Designing a nanobody against an anti-sigma factor antagonist

The target, an anti-sigma factor antagonist from Pseudomonadota: MAFSTIVEMNGREAWITLDGELDAGVAGEFRQAIEQVAQHKPEKLVLFASKLQFMASAGLRVLVFAKQHMGREVSIHVVGASGPVLNTLLMSGFDQSVYLQESYP

The starting binder, a 119-residue nanobody: QVQLVESGGGLVQPGGSLRLSCAASGFTVEFFDMYWVRQAPGKGPEWLSHMDPFDGSAKYTDSVKGRFTISRDNAKNTLYLQMNSLKPDDTAVYYCVAEIGFNGPNYYWGQGTQVTVSS

The predicted pose of the binder on its target:
């Protein structure tokens, strides 16, 4: 399954739409999207995950990178995660580190 | 439920070695700051070692640097502390600690394992 990201700055918010399967081979693309938006020093990172079908541990490592690189004051929201992706976030403990929500805002 | 269970402590002679294990459940060790902390009788806690979740790099307090090694096995979701060249001053209860949380850290502690270094 292909993977793609769409990056958009919306005011003081960074929006990244995640589509497809996020495995180790494409985690670098996700990391690059984080690096791009971090340059704008957003107050909030919003990850739209309704079309994200799978996320490997490498994707979780990018979330660790995002927290460290952007700073603890930037809130991270994961919107529309379901199925295996939602379970991965819950079982790894990331539900304590990001805001899991069905819709945005 | 976050749970940390330490093991591997015991009685050892000076100059000896021990390997402590910390079995974690309810979260994935790889993705969070992990620490080893010890507390000797009558003393405050001493934060010995830290493992960074991003790059796996380790830091140590001066009293154990060169003698202790923190490591992890992500497949087993387990943190380790290899302790070499043990001294009587290393006698303490050793705790595994995980730093978890988005809006300010929650520190989760194991129940600890006793290490006694005595001739």
């Amino acid at each position: 399954m292909a993977f793609s990201t769409i990056v958009e700055m919306n005011g003081r918010e960074a929006w990244i739409t995640l589509d497809g399967e996020l495995d180790a081979g494409v985690a670098g693309e996700f990391r690059q999207a984080i690096e791009q938006v971090a340059q704008h020093k957003p107050e909030k990172l919003v990850l739209f995950a309704s079309k994200l079908q799978f996320m490997a541990s490498a994707g979780l490592r990018v979330l660790v990178f995002a927290k460290q690189h952007m700073g603890r004051e930037v809130s991270i929201h994961v919107v529309g995660a379901s199925g295996p992706v939602l379970n991965t976030l819950l079982m790894s403990g990331f539900d304590q580190s990001v805001y899991l929500q069905e819709s945005y805002p | 439920q976050v749970q940390l269970v330490e093991s591997g402590g015991g009685l050892v002679q000076p100059g000896g070695s021990l390997r402590l294990s910390c079995a974690a459940s309810g979260f994935t060790v790889e993705f969070f700051d992990m620490y080893w902390v010890r507390q000797a009788p009558g003393k405050g806690p001493e934060w010995l070692s830290h493992m960074d979740p991003f790059d796996g790099s380790a830091k140590y307090t001066d009293s154990v640097k060169g003698r202790f090694t923190i490591s992890r096995d992500n497949a087993k979701n387990t943190l380790y502390l290899q302790m070499n060249s043990l001294k009587p001053d290393d006698t303490a209860v050793y705790y595994c600690v995980a730093e978890i949380g988005f809006n300010g850290p929650n520190y989760y502690w194991g129940q600890g394992t006793q290490v006694t270094v005595s001739s």

The site on the target includes a helical stretch from Ser57 to Gln68, a loop carrying Arg72, and the segment from Met91 to Tyr99. All three of the nanobody's binding loops, CDR1, CDR2 and CDR3, reach it. Residues are numbered sequentially along each chain, not by an antibody scheme.

Every structure and outcome here is a computed prediction, untested by experiment. Each variant is made from, and compared with, the best design so far, called the parent sequence.

Is the I100D variant predicted to bind the target worse? Yes, far worse. The binder's Ile100, in CDR3, rests against the target's Gln96, and with aspartate there the complex has no reliable pose. Putting a charge where a hydrophobic side chain was probably costs both packing and the energy needed to shed water.

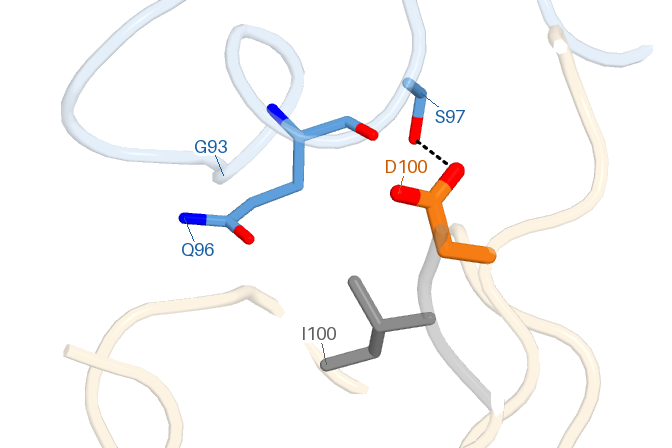
I100D near the target's Gly93, Gln96 and Ser97, with the old side chain gray, the new one orange and target residues blue. Here and below, any dashes link polar atoms that lie close in one sampled model; some don't hold up in repeat predictions, and the text doesn't count them.

Would E30L be expected to raise or lower binding? Lower it, most likely. Glu30 in CDR1 forms a salt bridge with the target's Arg61, and the leucine variant cannot be placed with confidence. Leucine may simply offer too little in exchange for the lost charge pair.

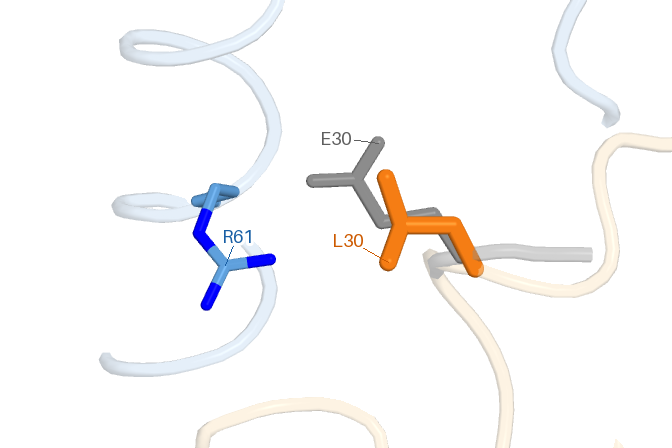
E30L beside the target's Arg61.

For predicted binding, is the variant with G26K, F31M, F32M and N103D an upgrade or a downgrade? A downgrade. In the parent sequence, Gly26 grazes the target's Met91, Phe31 lies against Ser57, Leu60, Arg61, Val64 and Phe94, Phe32 covers Gly93 and Phe94, and Asn103 hydrogen bonds to Tyr99. The variant has no dependable pose. Swapping two rigid rings for flexible methionines is a plausible cause, but the four mutations cannot be separated.

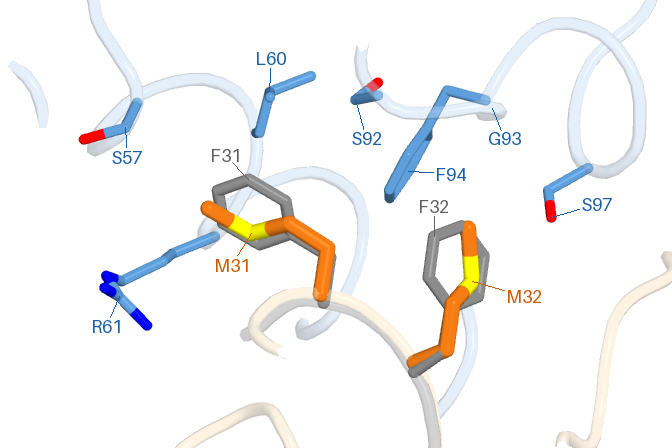
F31M and F32M near the target's Ser57, Leu60, Arg61, Gly93 and Phe94.

Where does F31I stand against the parent sequence in predicted binding? Far behind. The ring of the binder's Phe31 bridges the target's helix around Leu60 and Val64 and its Phe94, and with isoleucine no convincing pose emerges. Since isoleucine is also hydrophobic, this spot seems to need the reach and flat shape of the ring.

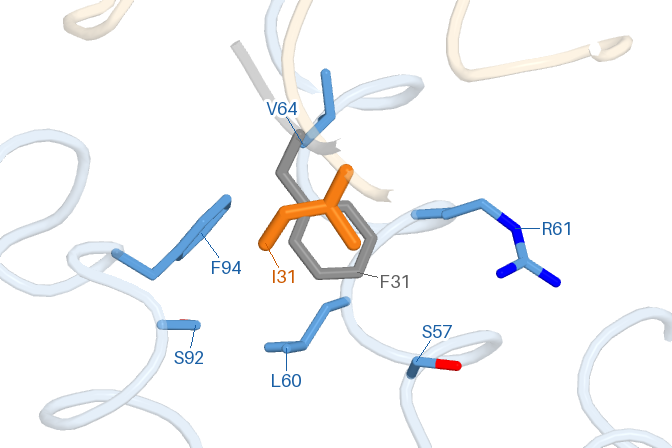
F31I among the target's Ser57, Leu60, Arg61, Val64, Ser92 and Phe94.

Is D52N predicted to bind worse? No, about equally. Asp52 in CDR2 hydrogen bonds to the target's Gln68, and asparagine does the same, so the negative charge appears unnecessary. The parent sequence stays as it is.

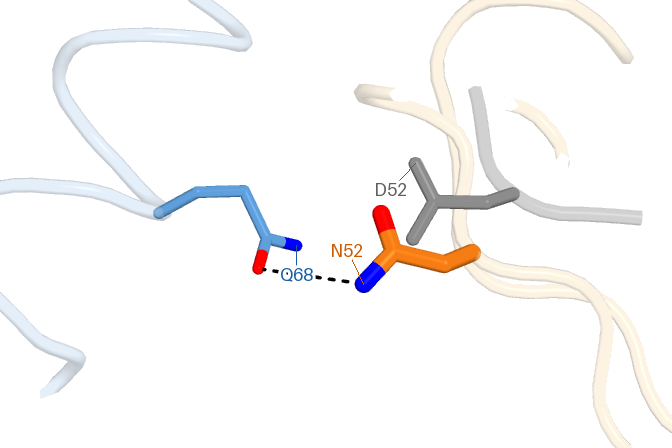
D52N beside the target's Gln68.

Should we expect G101N to raise or lower binding? Raise it, most likely. Both glycine and asparagine at this CDR3 position only brush the target's Gln96 and Ser97, so the contacts do not explain the gain. G101N joins the parent sequence.

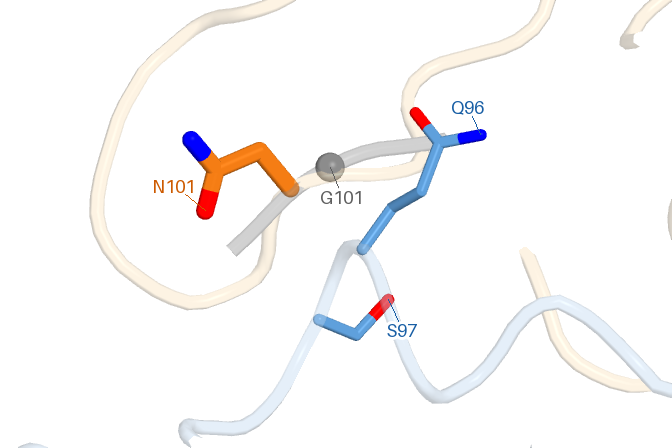
G101N near the target's Gln96 and Ser97.

Is F32Y with D33E a predicted upgrade or downgrade? A large downgrade. The binder's Phe32 sits on the target's Gly93 and Phe94, while its Asp33 forms a salt bridge with Arg72. After the change, the pose is uncertain. An added hydroxyl and a longer acid look conservative, but either could upset a close fit.

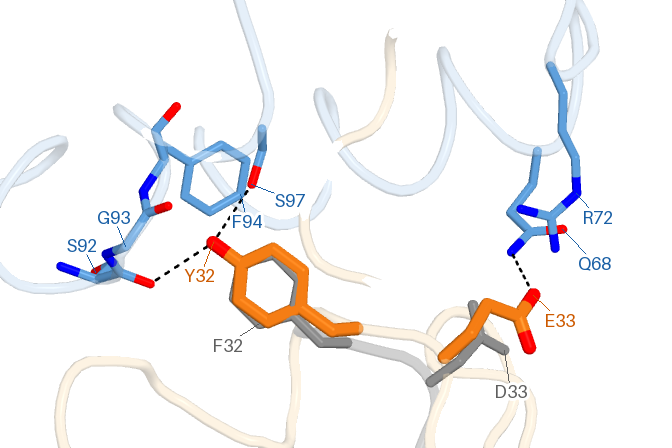
F32Y and D33E near the target's Arg72, Gly93 and Phe94.

Where does P53A with I100F stand in predicted binding? Ahead of the parent sequence. In CDR2, Pro53 leans on the target's Val64, whereas alanine only skims Val64 and Gln68. In CDR3, Phe100 keeps isoleucine's contact with the target's Gln96 but not its backbone hydrogen bond to Ser97.

Nearby, the binder's Val2 now meets Gln96 and its Phe102 meets Asp95, while its Tyr108 loses a hydrogen bond to Gln96. A larger ring may seat CDR3 better, though the alanine could also be responsible. Both mutations are carried forward.

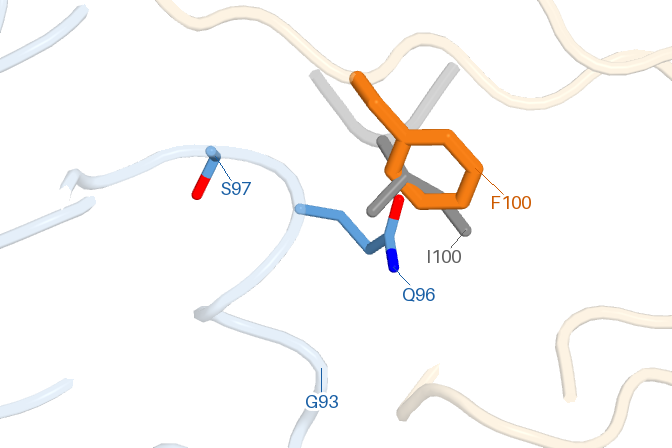
I100F near the target's Gly93, Gln96 and Ser97.

Is F102Y expected to bind worse? No, about equally. Like phenylalanine, tyrosine at this CDR3 position lies along the target's Gln96, Ser97, Val98 and Tyr99. It gives up contact with Asp95 and a backbone hydrogen bond to Lys67, while the binder's Asn101 gains one to Gln96. These changes may cancel, and the mutation is not kept.

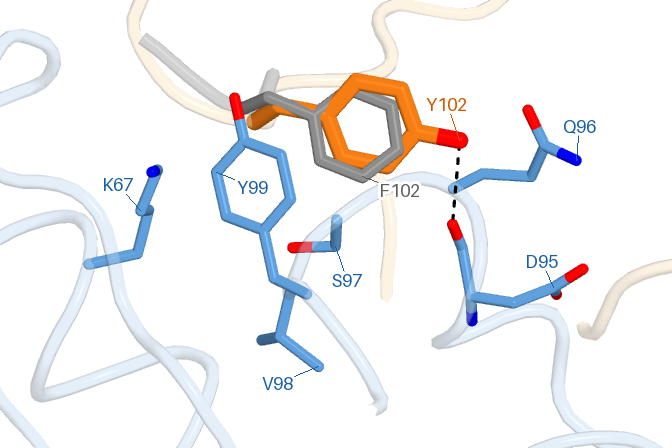
F102Y beside the target's Lys67 and Asp95 through Tyr99.

Would D52Y raise or lower predicted binding? Neither; it would likely leave it unchanged. Tyrosine loses the hydrogen bond to the target's Gln68 and makes only glancing contact with it. Taken with D52N, this suggests that the binder's position 52 contributes little. Aspartate stays.

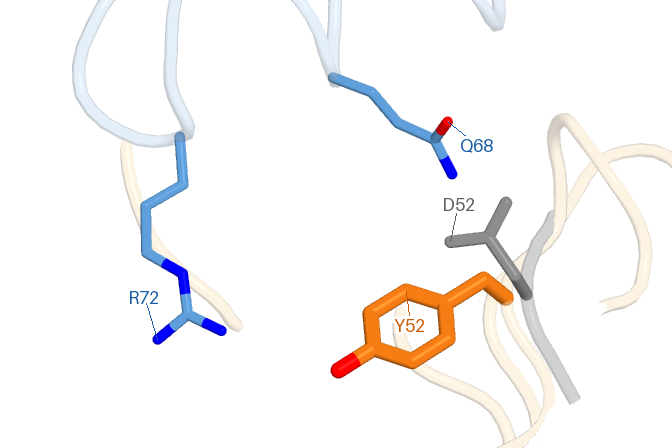
D52Y near the target's Gln68 and Arg72.

Is F32Y with F54S an upgrade or a downgrade in modelled binding? A large downgrade. The binder's Tyr32 hydrogen bonds to the target backbone at Ser92, Gly93 and Phe94, but no longer packs against Phe94. Its Phe54 covered the target's Val64, Phe65 and Gln68, whereas serine offers just a hydrogen bond to Gln68. The binder's Asp33 also replaces Asp52 as a partner for Gln68, and its Asn103 settles against Tyr99.

The new polar contacts apparently cannot pay for the lost hydrophobic ones. F32Y has now appeared in two large predicted losses, though never alone.

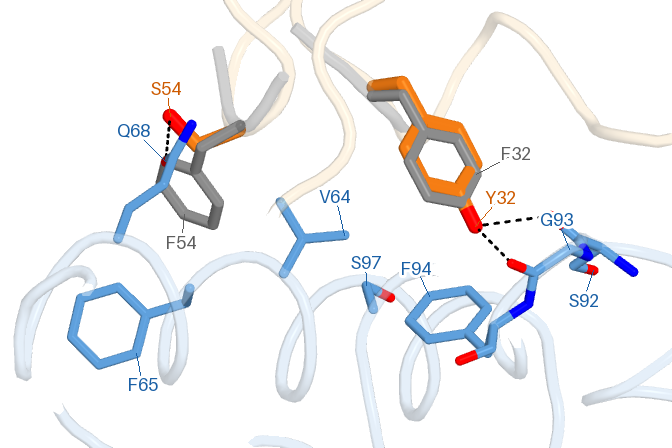
F32Y and F54S near the target's Val64, Phe65, Gln68 and Ser92 through Phe94.

Where does N101G stand against the parent sequence in computed binding? Far ahead. In this parent, the binder's Asn101 presses against the target's Lys67 and Arg72, with a backbone hydrogen bond to Lys67. Glycine keeps that bond and adds backbone bonds to Gln96 and Ser97, while the binder's Glu99 gains packing against Arg72.

This undoes the earlier G101N gain, so the preference seems to depend on context. With Ala53 and Phe100 present, glycine may let the loop lie closer to the target. It is kept, leaving only P53A and I100F changed from the start.

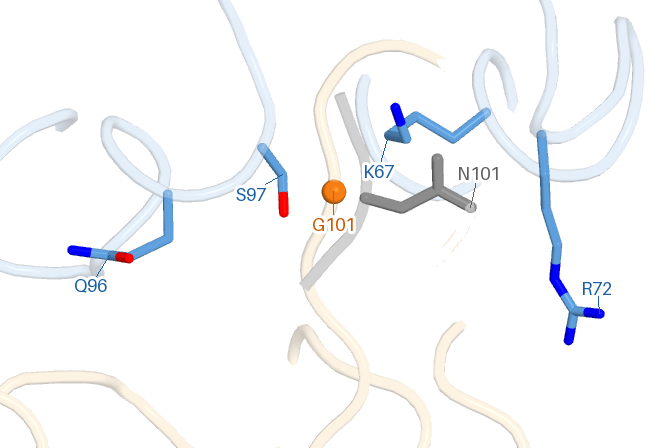
N101G among the target's Lys67, Arg72, Gln96 and Ser97.

Is T28A with F100L predicted to bind worse? Yes, worse. Alanine in CDR1 preserves both of threonine's contacts with the target's Ser92, packing and a backbone hydrogen bond. Leu100 still meets the target's Gln96 and takes over a backbone bond to Ser97 from Gly101, and the binder's Tyr108 regains its bond to Gln96. The contacts show no clear cause, although losing the ring at position 100 is a candidate.

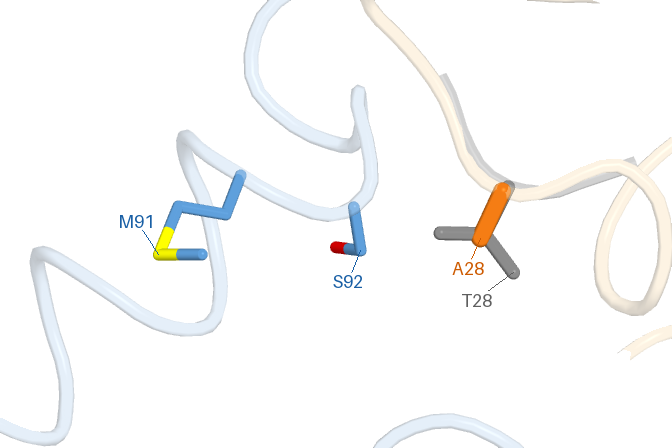
T28A beside the target's Met91 and Ser92.

Would E30Y, F54L, E99L and F102Y together be expected to raise or lower binding? Raise it, most likely. The binder's Tyr30 trades the salt bridge with the target's Arg61 for packing and a backbone hydrogen bond. Leu54 keeps contact with the target's Val64 and Phe65 and extends it to Arg61 and Gln68. Leu99 loses the salt bridge to Arg72 but still lies against it, and Tyr102 adds a hydrogen bond to the backbone of Asp95.

Elsewhere, the binder's Phe31 gains contact with Ser57, while Thr28 loses packing with Ser92, Gly101 its bond to Ser97, and Asn103 its contact with Ser75. Arginine has a long, partly nonpolar side chain, which may be why packing can stand in for charge pairing. No single mutation can take the credit, and all four enter the parent sequence.

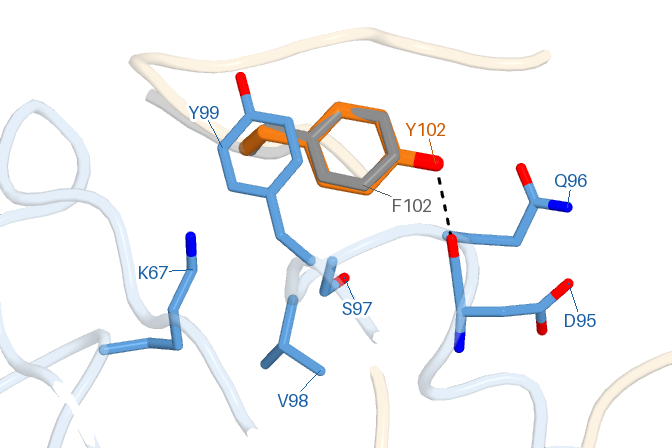
F102Y alongside the target's Lys67 and Asp95 through Tyr99.

Is the variant with Y30L, L54V, F100L and G104A a predicted upgrade or downgrade? A large downgrade. The binder's Leu30 makes no lasting contact where tyrosine held the target's Arg61. Val54 reaches Val64 and Gln68 but not Arg61 or Phe65, and Leu100 stays against Gln96, adding a backbone bond to Ser97. Ala104 in CDR3 loses glycine's backbone bond to Arg72.

The binder's Val2, Asp52 and Ala53 also lose their contacts with Gln96, Gln68 and Arg61, respectively. The damage is probably shared, and it fits the earlier poor showing of leucine at position 30.

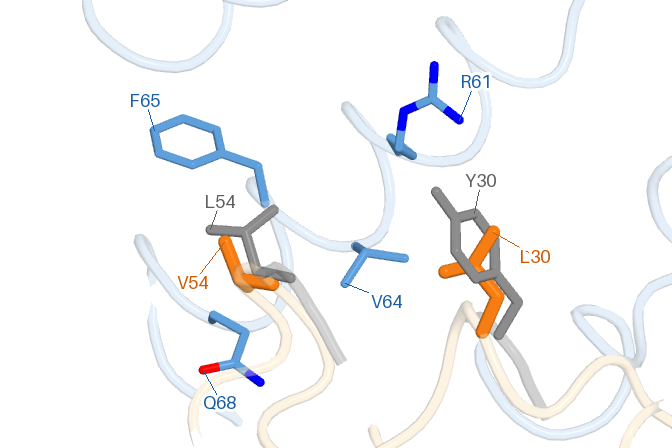
L54V and Y30L near the target's Arg61, Val64, Phe65 and Gln68.

Where does G101P stand in predicted binding? Far behind the parent sequence. Proline touches the target's Lys67 and Ser97 and keeps the backbone bond to Lys67, but the one to Gln96 disappears. The binder's Phe31 and Phe32 lose contact with Ser57 and Phe94, respectively, and Tyr102 loses its bond to Asp95. Unlike glycine and asparagine, proline has no backbone NH and is rigid, which probably shifts the loop and its neighbors.

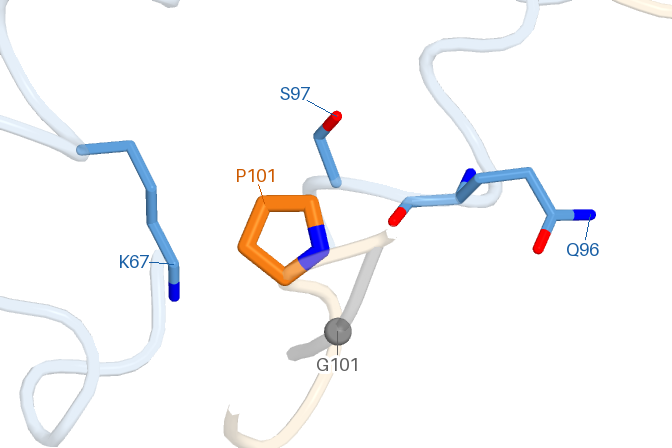
G101P near the target's Lys67, Gln96 and Ser97.

Is A53T with L54F expected to bind worse? Yes, worse. The binder's Thr53 keeps alanine's backbone bond to the target's Arg61, adds another hydrogen bond to it and touches Val64. Phe54 gains a backbone bond to Arg61 and still meets Phe65 and Gln68, but stops packing against Arg61 and Val64. The binder's Asp33 gains a salt bridge with Arg72, while Tyr30 loses its bond to Arg61. Two bulkier neighbors may fit the helix less well, despite the new bonds.

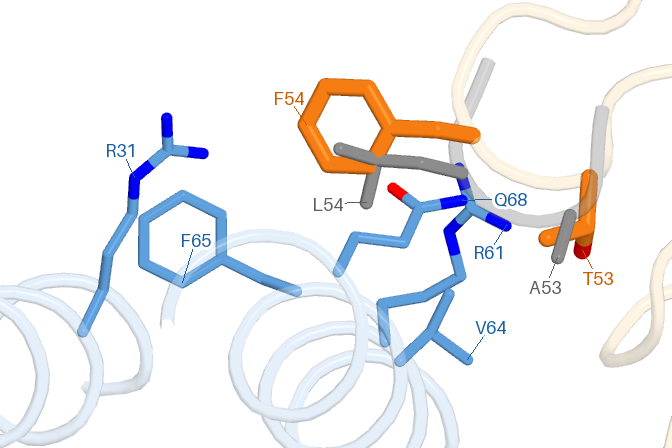
L54F and A53T near the target's Arg61, Val64, Phe65 and Gln68.

The best design overall carries E30Y, P53A, F54L, E99L, I100F and F102Y. It has a confidently modelled interface and is predicted to bind far better than the start.

Its sequence: QVQLVESGGGLVQPGGSLRLSCAASGFTVYFFDMYWVRQAPGKGPEWLSHMDALDGSAKYTDSVKGRFTISRDNAKNTLYLQMNSLKPDDTAVYYCVALFGYNGPNYYWGQGTQVTVSS

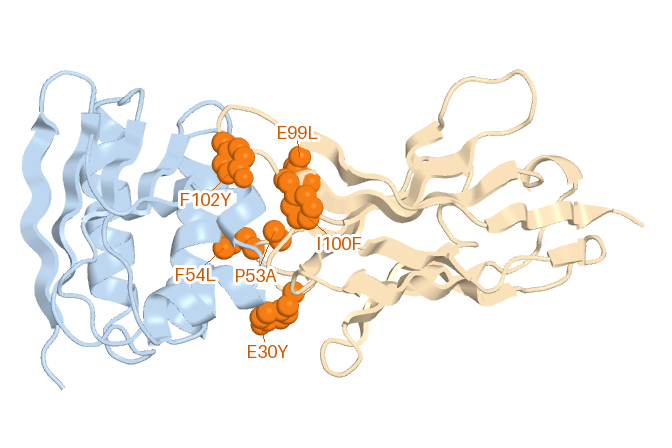
The whole final complex, with the target pale blue, the binder pale orange and side chains that differ from the start as orange spheres.

The predictions favor a binder that covers this target's hydrophobic patch with well-fitted side chains. The clearest case is Phe31, spanning the target's Leu60, Val64 and Phe94, with Phe32 beside it on Gly93 and Phe94. The best combination also sets Tyr30 against the target's Arg61, a small residue at 53, leucine at 54 along the helix and leucine at 99 against Arg72, though these were only tried alongside other mutations. Position 52 is tolerant.

In CDR3, the predictions favor a large hydrophobic residue at 100 against the target's Gln96, and either phenylalanine or tyrosine at 102 along Gln96 to Tyr99. In this setting, glycine at 101 and 104 brings the backbone into hydrogen bonds with the target. They argue against aspartate at 100, proline at 101, isoleucine at 31 and leucine at 30, and, less directly, against tyrosine at 32 and serine or valine at 54. Extra hydrogen bonds do not seem to make up for lost packing here.